# Shaping a minibinder for the bS18 acetyltransferase

The target is the [ribosomal protein bS18]-alanine N-acetyltransferase from Acholeplasmataceae.

Target sequence: MIRKASLDDLQTIVDLENKVFGHTLGYAFLKQELLENEFSRMYVYTKNNQIIAYLSYRQIDTNADILNFLVDTPFQNQGIGKSLFEHVLLDMKEDGVNSLVLEVRTSNERAIYFYKKYGATIVTTIKNYYETEDAYMMYMEVK

Starting binder: KRTPLEEIVFEILFKQGMQYLKQFAKKADKKKKKKIAEARKILEEAGSDPDGGFSPAELKRLVRSLLRKVKQ

The two are predicted to dock like this:
């Protein structure tokens, strides 16, 4: 089940970020995004009341940018990420969004292929964006 | 200097940075509004460079730095 995140979800999201990424945006940051940033959108994918995937993005006018997107390790490669991402793309399209920007670690070949399937292309490289690793900045149209 | 795709993304990033600064200004006291005005001038100067001196990557870093400063 895909639904908007709530305040009660934030600690679980922090735990998932640490588990999957090895780091987190942090509870205080996510709380500020959820409660105070009118441009922020946060979605969770739940199974049996358990959050197993999460996608946060910001939307301004016709443009969006992904903040974080993860699927819990045991649930990867089961179409969950695809389902969550496509749900969010539909919401973006309904809101009049036509463009999406994101960053991805240059070593994350799986994520890069995933985004390319939706027409995303690499725009440039951001040196040391992830402290010890470069990022690709990617762009795609939301059709 | 920027490719056509970089121009598109540059304009998106520029607009996003300006809208964030506007959002923060709504809830800011007089002292923070001055910091935000200074950050806005810096961002506008980067966006108006006729030679396209900033890449999308450099603009992303600048916006992050400016937003961090105004949140302090």
């Amino acid at each position: 089940m895909i639904r908007k995140a709530s305040l009660d979800d934030l600690q679980t999201i922090v735990d998932l970020e640490n588990k999957v990424f090895g780091h987190t945006l942090g509870y205080a940051f996510l709380k500020q995004e959820l409660l105070e940033n009118e441009f922020s959108r946060m979605y969770v994918y739940t199974k049996n009341n358990q959050i197993i995937a999460y996608l946060s993005y910001r939307q301004i006018d016709t443009n969006a940018d992904i903040l974080n997107f993860l699927v819990d390790t045991p649930f990867q490669n089961q179409g969950i990420g695809k389902s969550l991402f496509e749900h969010v793309l539909l919401d973006m399209k309904e809101d009049g969004v036509n463009s999406l920007v994101l960053e991805v670690r240059t070593s994350n070949e799986r994520a890069i292929y995933f985004y390319k399937k939706y027409g995303a292309t690499i725009v440039t490289t951001i040196k040391n964006y992830y402290e010890t690793e470069d990022a690709y900045m990617m762009y795609m149209e939301v059709k | 200097k920027r490719t056509p795709l970089e121009e598109i993304v540059f304009e998106i990033l520029f607009k996003q940075g300006m809208q964030y600064l506007k959002q923060f200004a709504k809830k800011a006291d007089k002292k923070k509004k001055k910091k935000i005005a200074e950050a806005r001038k810096i961002l506008e100067e980067a966006g108006s460079d006729p030679d396209g001196g900033f890449s999308p990557a450099e603009l992303k870093r600048l916006v992050r730095s400016l937003l961090r400063k105004v949140k302090q």

Every structure here, and every verdict on whether a change strengthens, weakens or preserves binding, is computed rather than measured.

## Along the binder's first helix

Suppose we swap Y to Q at position 20 of the binder. What happens to binding? Probably little, so the starting design remains the current lead. Y20 rests against the target's F39, R58 and I60 and hydrogen-bonds to R58. Glutamine gives up F39 and I60 but keeps R58 and adds a hydrogen bond to the target's N37, plausibly an even trade.

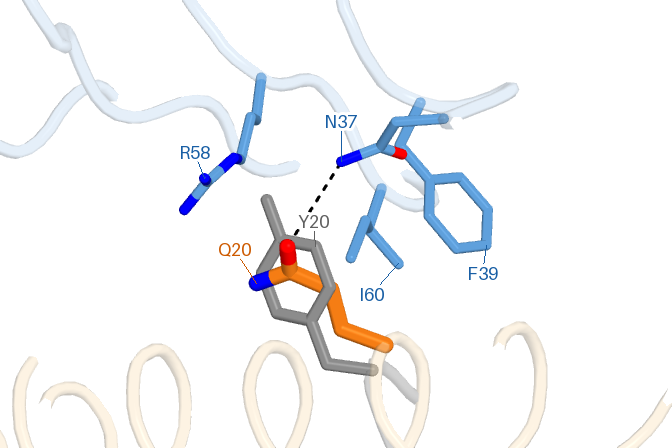
Y to Q at position 20 beside N37, F39, R58 and I60, with the old side chain gray, the new one orange and target residues blue. Here and below, any dashes link polar atoms that lie close in one sampled model; some don't hold up in repeat predictions, and the text doesn't count them.

Which way does affinity move with E to Y at position 6 and K to H at position 26? Sharply downward, by prediction. The binder's E6 only grazes the target's V123 and T124, and its K26 has no lasting partner. The mutant cannot be placed reliably on the target, and such slight contacts do not explain why.

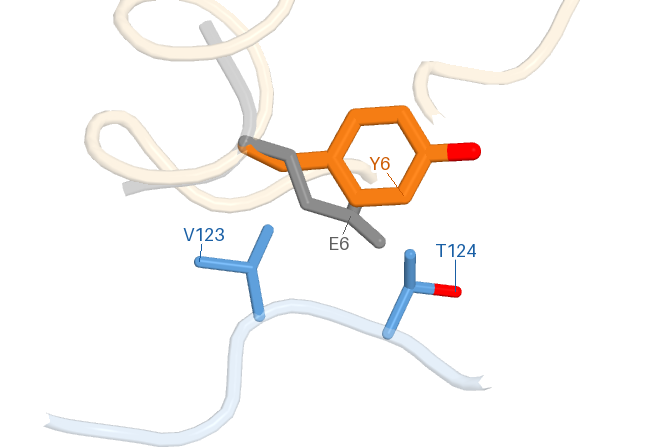
E to Y at position 6, near the target's V123 and T124.

Are L to Y at position 5, A to V at position 57 and R to F at position 64 likely to be harmful together? Yes, very likely, and by a wide margin. In the current lead, L5 lies against the target's V123 and Y139, A57 against I126, and R64 against Y129. The mutant has no dependable bound structure. Bulkier or more rigid side chains may fit poorly here, but no single swap can be blamed.

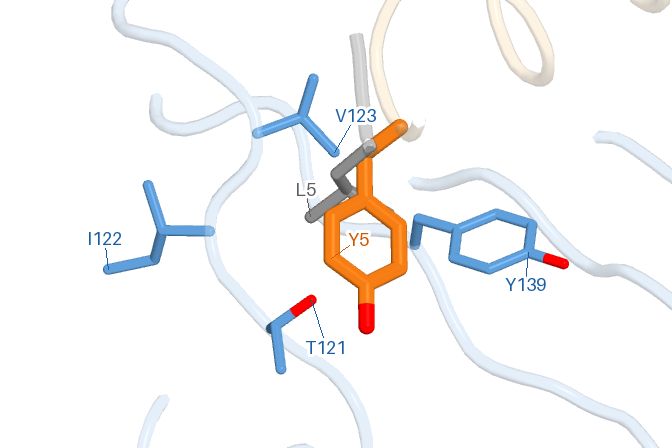
L to Y at position 5, with the target's T121, I122, V123 and Y139.

Does V to I at position 9 give the target a stronger partner? No, a much weaker one is predicted. Isoleucine still meets the target's V123 and Y139. Elsewhere, despite new salt bridges, the binder's I8 leaves Y139 and its P56 leaves the target's M137. The fit may be so close that one extra carbon shifts the binder.

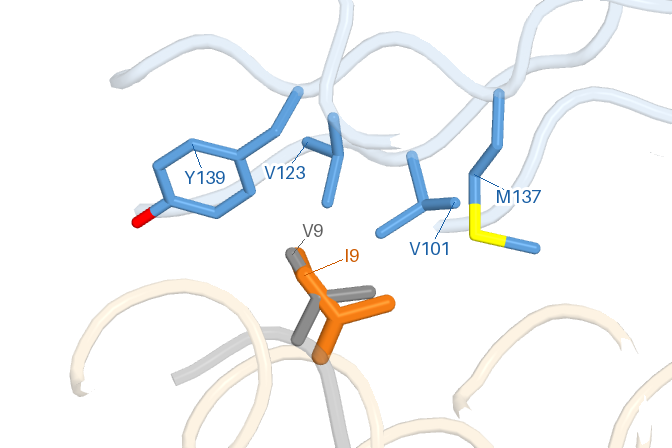
V to I at position 9, among the target's V101, V123, M137 and Y139.

If we adopt Q to M at position 16 and Y to H at position 20, are they worth keeping? Yes, predicted binding improves, and this mutant becomes the current lead. Q16 touches the target's I60 and hydrogen-bonds to D65. Methionine forgoes that bond and lies across I60, N63 and A64, a surface that may suit a flexible, nonpolar chain. H20 stays against the target's R58 and hydrogen-bonds to N37, while the binder's K60 gains a salt bridge to D65. This comparison alone cannot divide the credit.

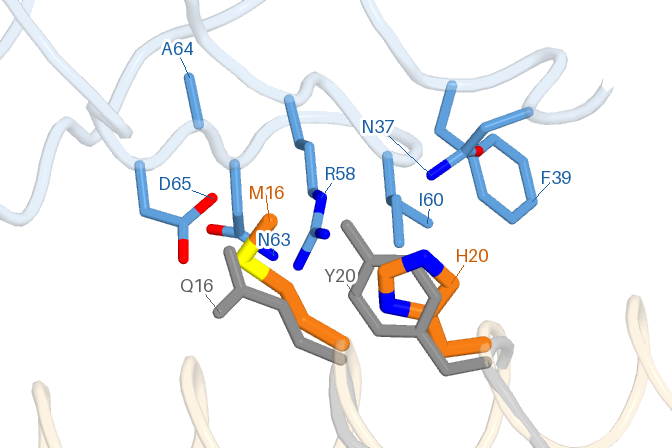
Q to M at position 16 and Y to H at position 20, with the target's N37, F39, R58, I60, N63, A64 and D65.

Where does a mutant with E to A at position 6 stand against the current lead? Behind it in predicted binding. Alanine still brushes the target's V123 and loses only a faint touch on T124. That hardly accounts for the decline, though it warns against treating a peripheral residue as free to change.

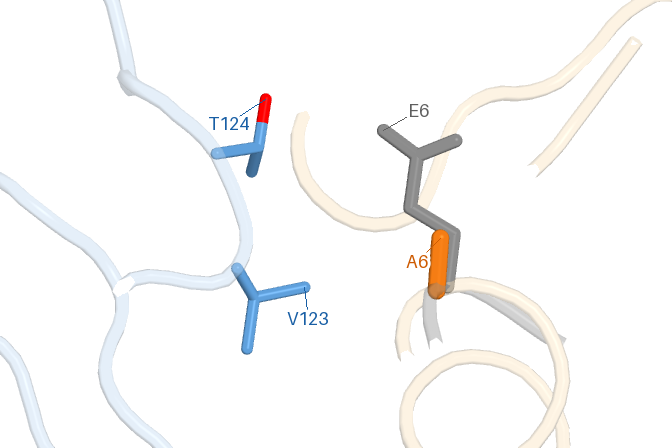
E to A at position 6, beside the target's V123 and T124.

## The third helix and its neighbors on the first

Suppose we introduce R to F at position 64 on its own. What becomes of binding? It probably weakens. R64, on the binder's third helix, lies against the target's Y129 and hydrogen-bonds to it. Phenylalanine cannot make that bond and finds no stable contact at all, so a nearby tyrosine is no guarantee of ring stacking.

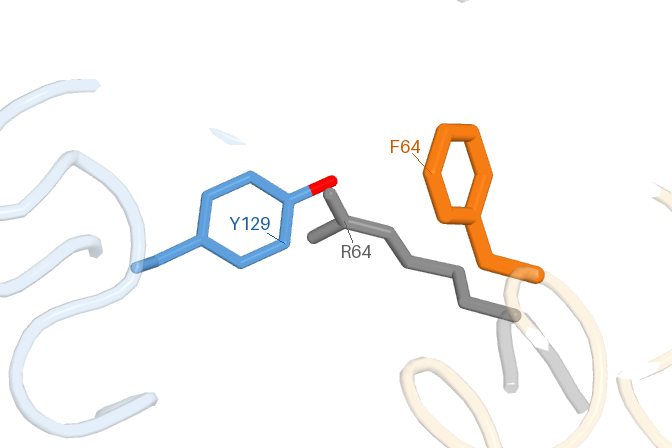
R to F at position 64, near the target's Y129.

Which way does A to L at position 57 shift affinity? Steeply down, in the prediction. Both side chains sit against the target's I126, and no lost contact explains the drop. One reading is that the helix approaches so closely here that it has room only for a small residue.

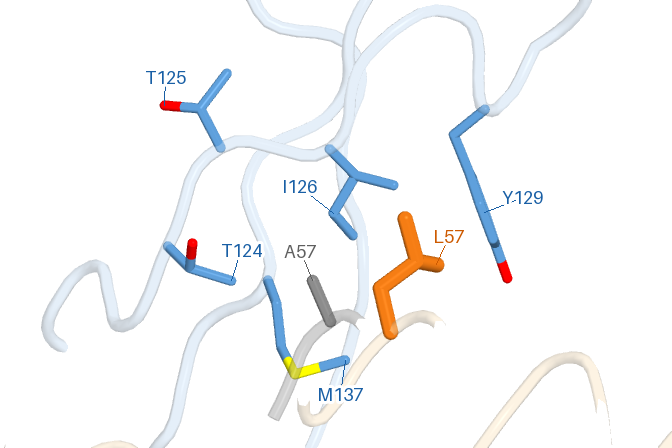
A to L at position 57, with the target's T124, T125, I126, Y129 and M137.

Should we expect harm from E to D at position 6 together with P to M at position 56? Yes, a large loss of binding is predicted. The first swap keeps the charge but shortens a side chain that skims the target's V123 and T124. The second replaces a compact ring resting on the target's M137 with a long, flexible chain. No trustworthy complex emerges, and either swap could be responsible.

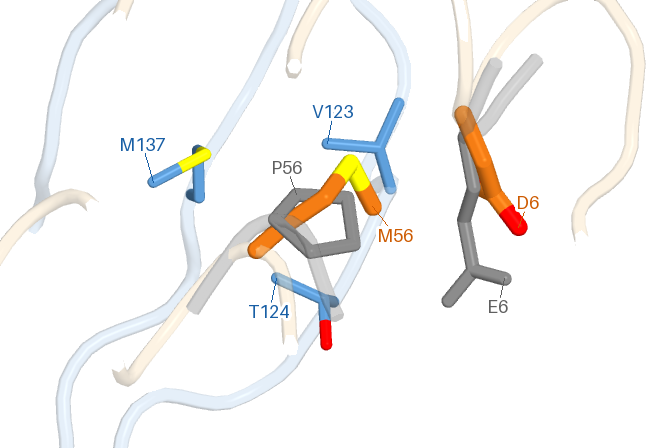
P to M at position 56 and E to D at position 6, with the target's V123, T124 and M137.

Does the target get a stronger partner from E to H at position 6, I to K at position 12 and H to L at position 20? No, a far weaker one, as modelled. H6 gains a hydrogen bond to the backbone of the target's V123. K12 hydrogen-bonds to the target's N63 and S99 but loses isoleucine's contact with V101, and L20 trades the bond to N37 for contact with I60. Putting a charge on a partly nonpolar patch may cost more than the new bonds repay, though that swap is not isolated.

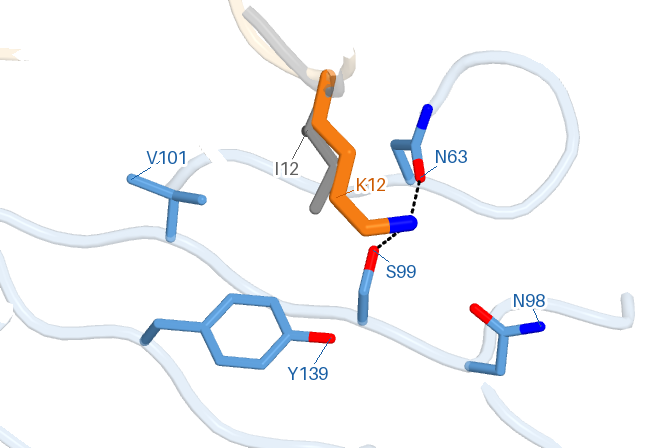
I to K at position 12, among the target's N63, N98, S99, V101 and Y139.

Would E to I at position 6 and K to W at position 60 be worth keeping? No, computed binding falls steeply. The binder's K60 forms salt bridges with the target's D65 and E103 while lying along Y129 and M137. Tryptophan cannot pair with those acids, and the mutant finds no convincing way to dock. The lost charge is a reasonable suspect, but the peripheral E6 changes too.

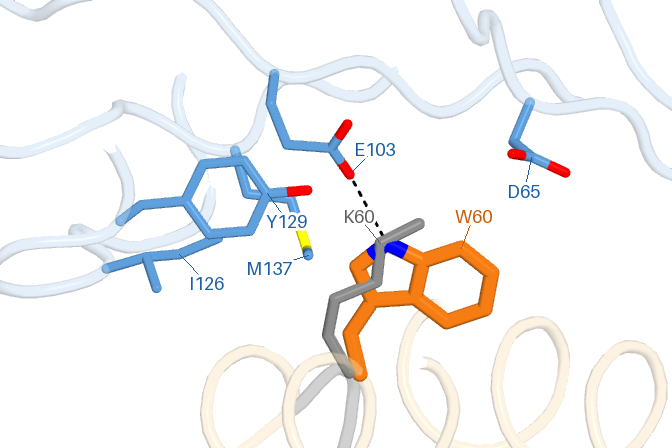
K to W at position 60, with the target's D65, E103, I126, Y129 and M137.

Where do I to L at position 12 and H to R at position 20 leave the binder? Behind the current lead, by prediction. Leucine keeps the target's N63 and V101 but exchanges Y139 for S99. R20 makes a salt bridge with the target's E33, while the binder's K71 loses its own bridge to that residue. R20 also brings positive charge close to the target's R58, so repulsion, altered packing or both may explain the decline.

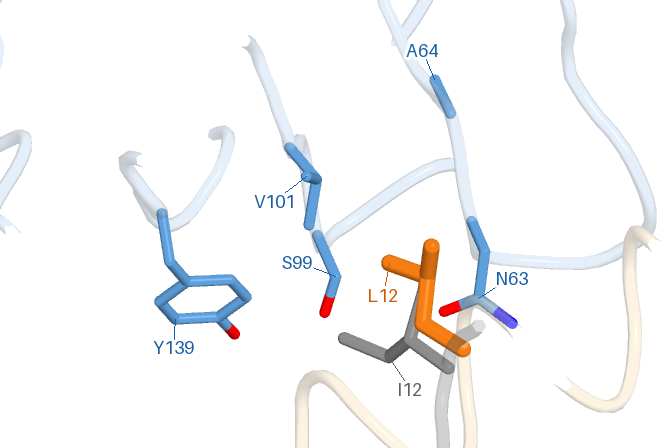
I to L at position 12, among the target's N63, A64, S99, V101 and Y139.

Suppose we try A to R at position 57. How does binding respond? It is expected to weaken greatly. Arginine still touches the target's I126, but the binder's R64 no longer rests against Y129. Leucine and arginine differ in chemistry yet both fare badly here, which suggests that size is the problem.

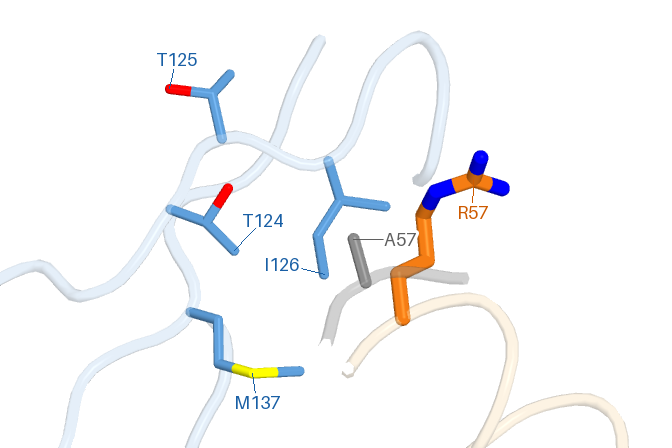
A to R at position 57, with the target's T124, T125, I126 and M137.

## Around the target's R58 and I60

In which direction does M to Q at position 16 move affinity? Downward, the prediction says. Glutamine holds on to the target's I60 but lets go of N63 and A64. Because H20 stays in place, this reversal isolates methionine's contribution, which probably comes from covering more of the target.

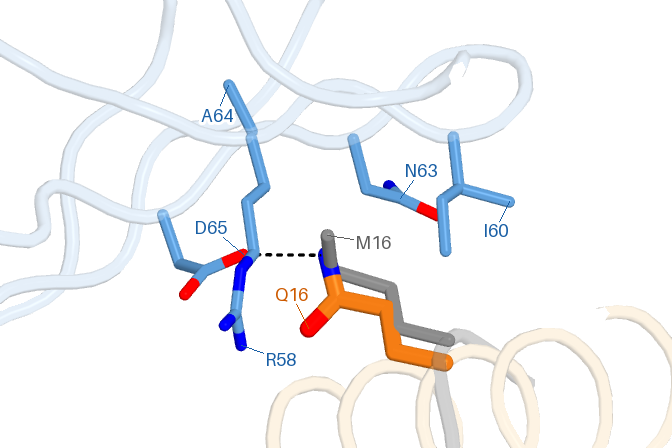
M to Q at position 16, with the target's R58, I60, N63, A64 and D65.

Are E to H at position 6, M to L at position 16 and R to W at position 64 likely to hurt? Yes, severely, in the computed result. The mutant has no reliable placement. Branched leucine may not follow methionine's path across the target's I60, N63 and A64, and tryptophan may not reproduce arginine's bond to Y129. With E6 also replaced, the cause stays open.

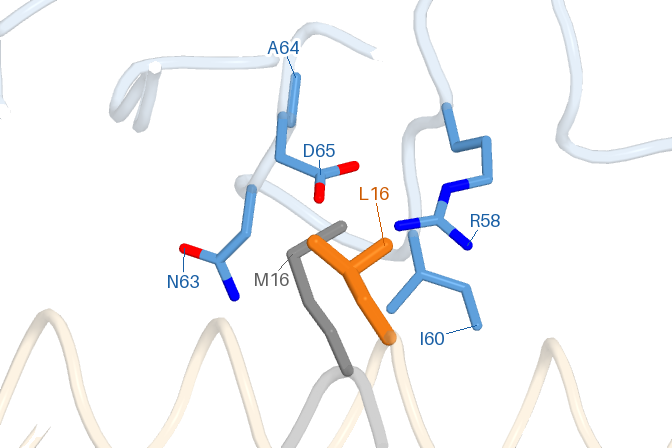
M to L at position 16, beside the target's R58, I60, N63, A64 and D65.

Does H to Q at position 20 make a stronger partner for the target? Yes, it is predicted to, and it becomes the current lead. Glutamine keeps the hydrogen bond to the target's N37 and adds one to R58, as its amide can both donate and accept. Nearby, the binder's M16 reaches R58, its Q23 bonds to the backbone of E38, and its F24 meets N37. Glutamine only matched tyrosine earlier, but both the residue it replaces and the neighbor at position 16 now differ.

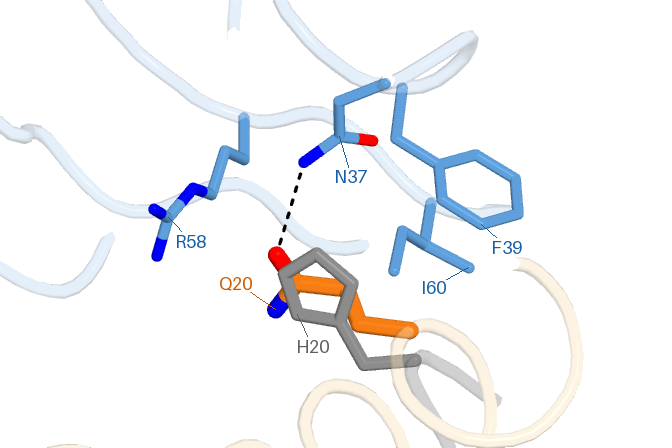
H to Q at position 20, with the target's N37, F39, R58 and I60.

Would we keep L to E at position 5, V to S at position 9 and Q to R at position 19? No, predicted binding drops heavily. L5 and V9 together cover the target's V101, V123 and Y139, while Q19 touches I60. The mutant yields no credible complex. Polar side chains probably suit that hydrophobic patch poorly, although the arginine may contribute.

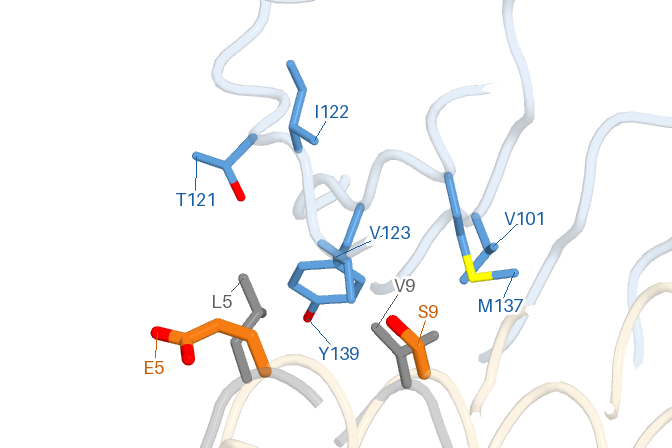
L to E at position 5 and V to S at position 9, with the target's V101, T121, I122, V123, M137 and Y139.

Where does a mutant with Q to K at position 19, R to D at position 64 and K to M at position 71 stand? Ahead in predicted binding, so it takes over as the current lead. K19 keeps the contact with the target's I60 and adds a salt bridge to D61. D64 no longer lies along the target's Y129 but still hydrogen-bonds to it. M71 rests on the target's F29, Q32 and E33, giving up lysine's salt bridge to E33 but removing a positive charge near R58. Any of these could help, and none is tested alone.

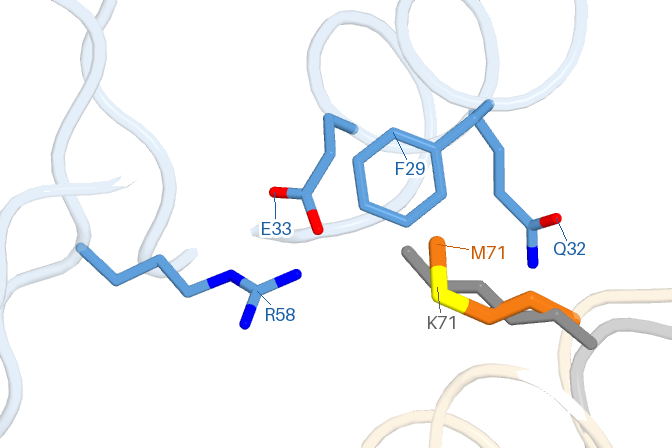
K to M at position 71, with the target's F29, Q32, E33 and R58.

Suppose we swap K to Q at position 15 and Q to S at position 23. What happens to binding? Probably very little, and the current lead stays. Neither residue at position 15 holds the target steadily. S23 loses glutamine's contact with the target's N37 but still touches F39 and hydrogen-bonds to E38, which may be enough on this polar loop.

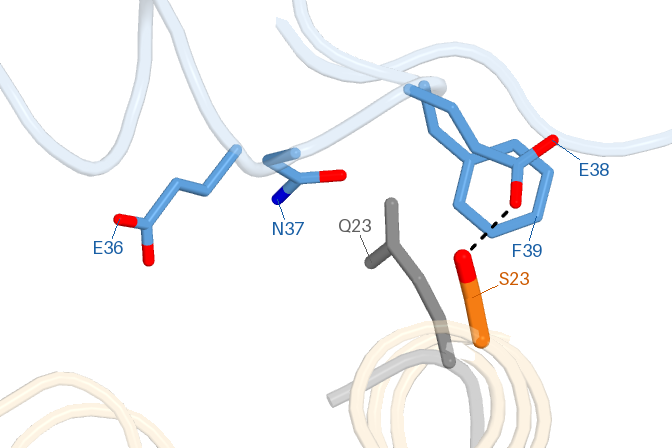
Q to S at position 23, beside the target's E36, N37, E38 and F39.

## What this target wants from a binder

The best design carries M16, K19, Q20, D64 and M71. It has a confidently modelled interface and is predicted to bind far better than the starting design.

Final binder: KRTPLEEIVFEILFKMGMKQLKQFAKKADKKKKKKIAEARKILEEAGSDPDGGFSPAELKRLVDSLLRKVMQ

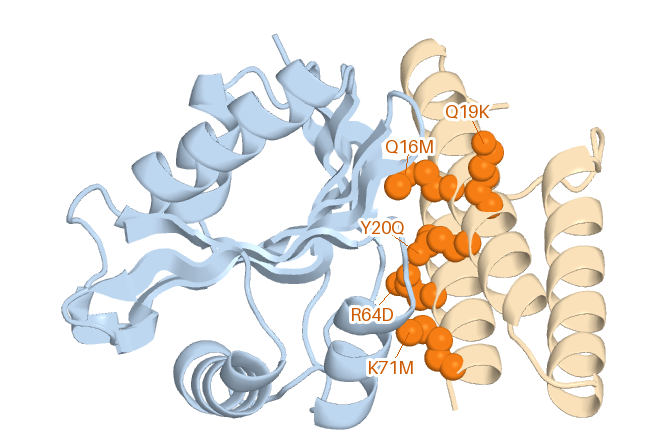
The whole final complex, with the target pale blue, the binder pale orange and side chains that differ from the start as orange spheres.

On the binder's first helix, the predictions favor a close-fitting hydrophobic face, with L5, I8, V9, I12 and L13 covering the target's V101, V123, M137 and Y139. Further along, they favor methionine at position 16 across the target's I60, N63 and A64, and glutamine at position 20 bonding to N37 and R58. K19 beside the target's D61 belongs to a favorable combination, while positions 15 and 23 appear more forgiving.

On the third helix, the favored design keeps P56 against the target's M137, a small A57 and the long R61 against I126, and a positive K60 between D65 and E103. It also has a hydrogen-bonding residue at position 64 for Y129, and an uncharged M71 against F29.

The predictions argue against extra bulk at binder positions 9 and 57 and against phenylalanine at position 64. Less certainly, since these swaps come in groups, they discourage polar residues on the hydrophobic face, removing the charge of K60, and placing positive charge near the target's R58. They also favor leaving E6 alone, for reasons its contacts do not reveal.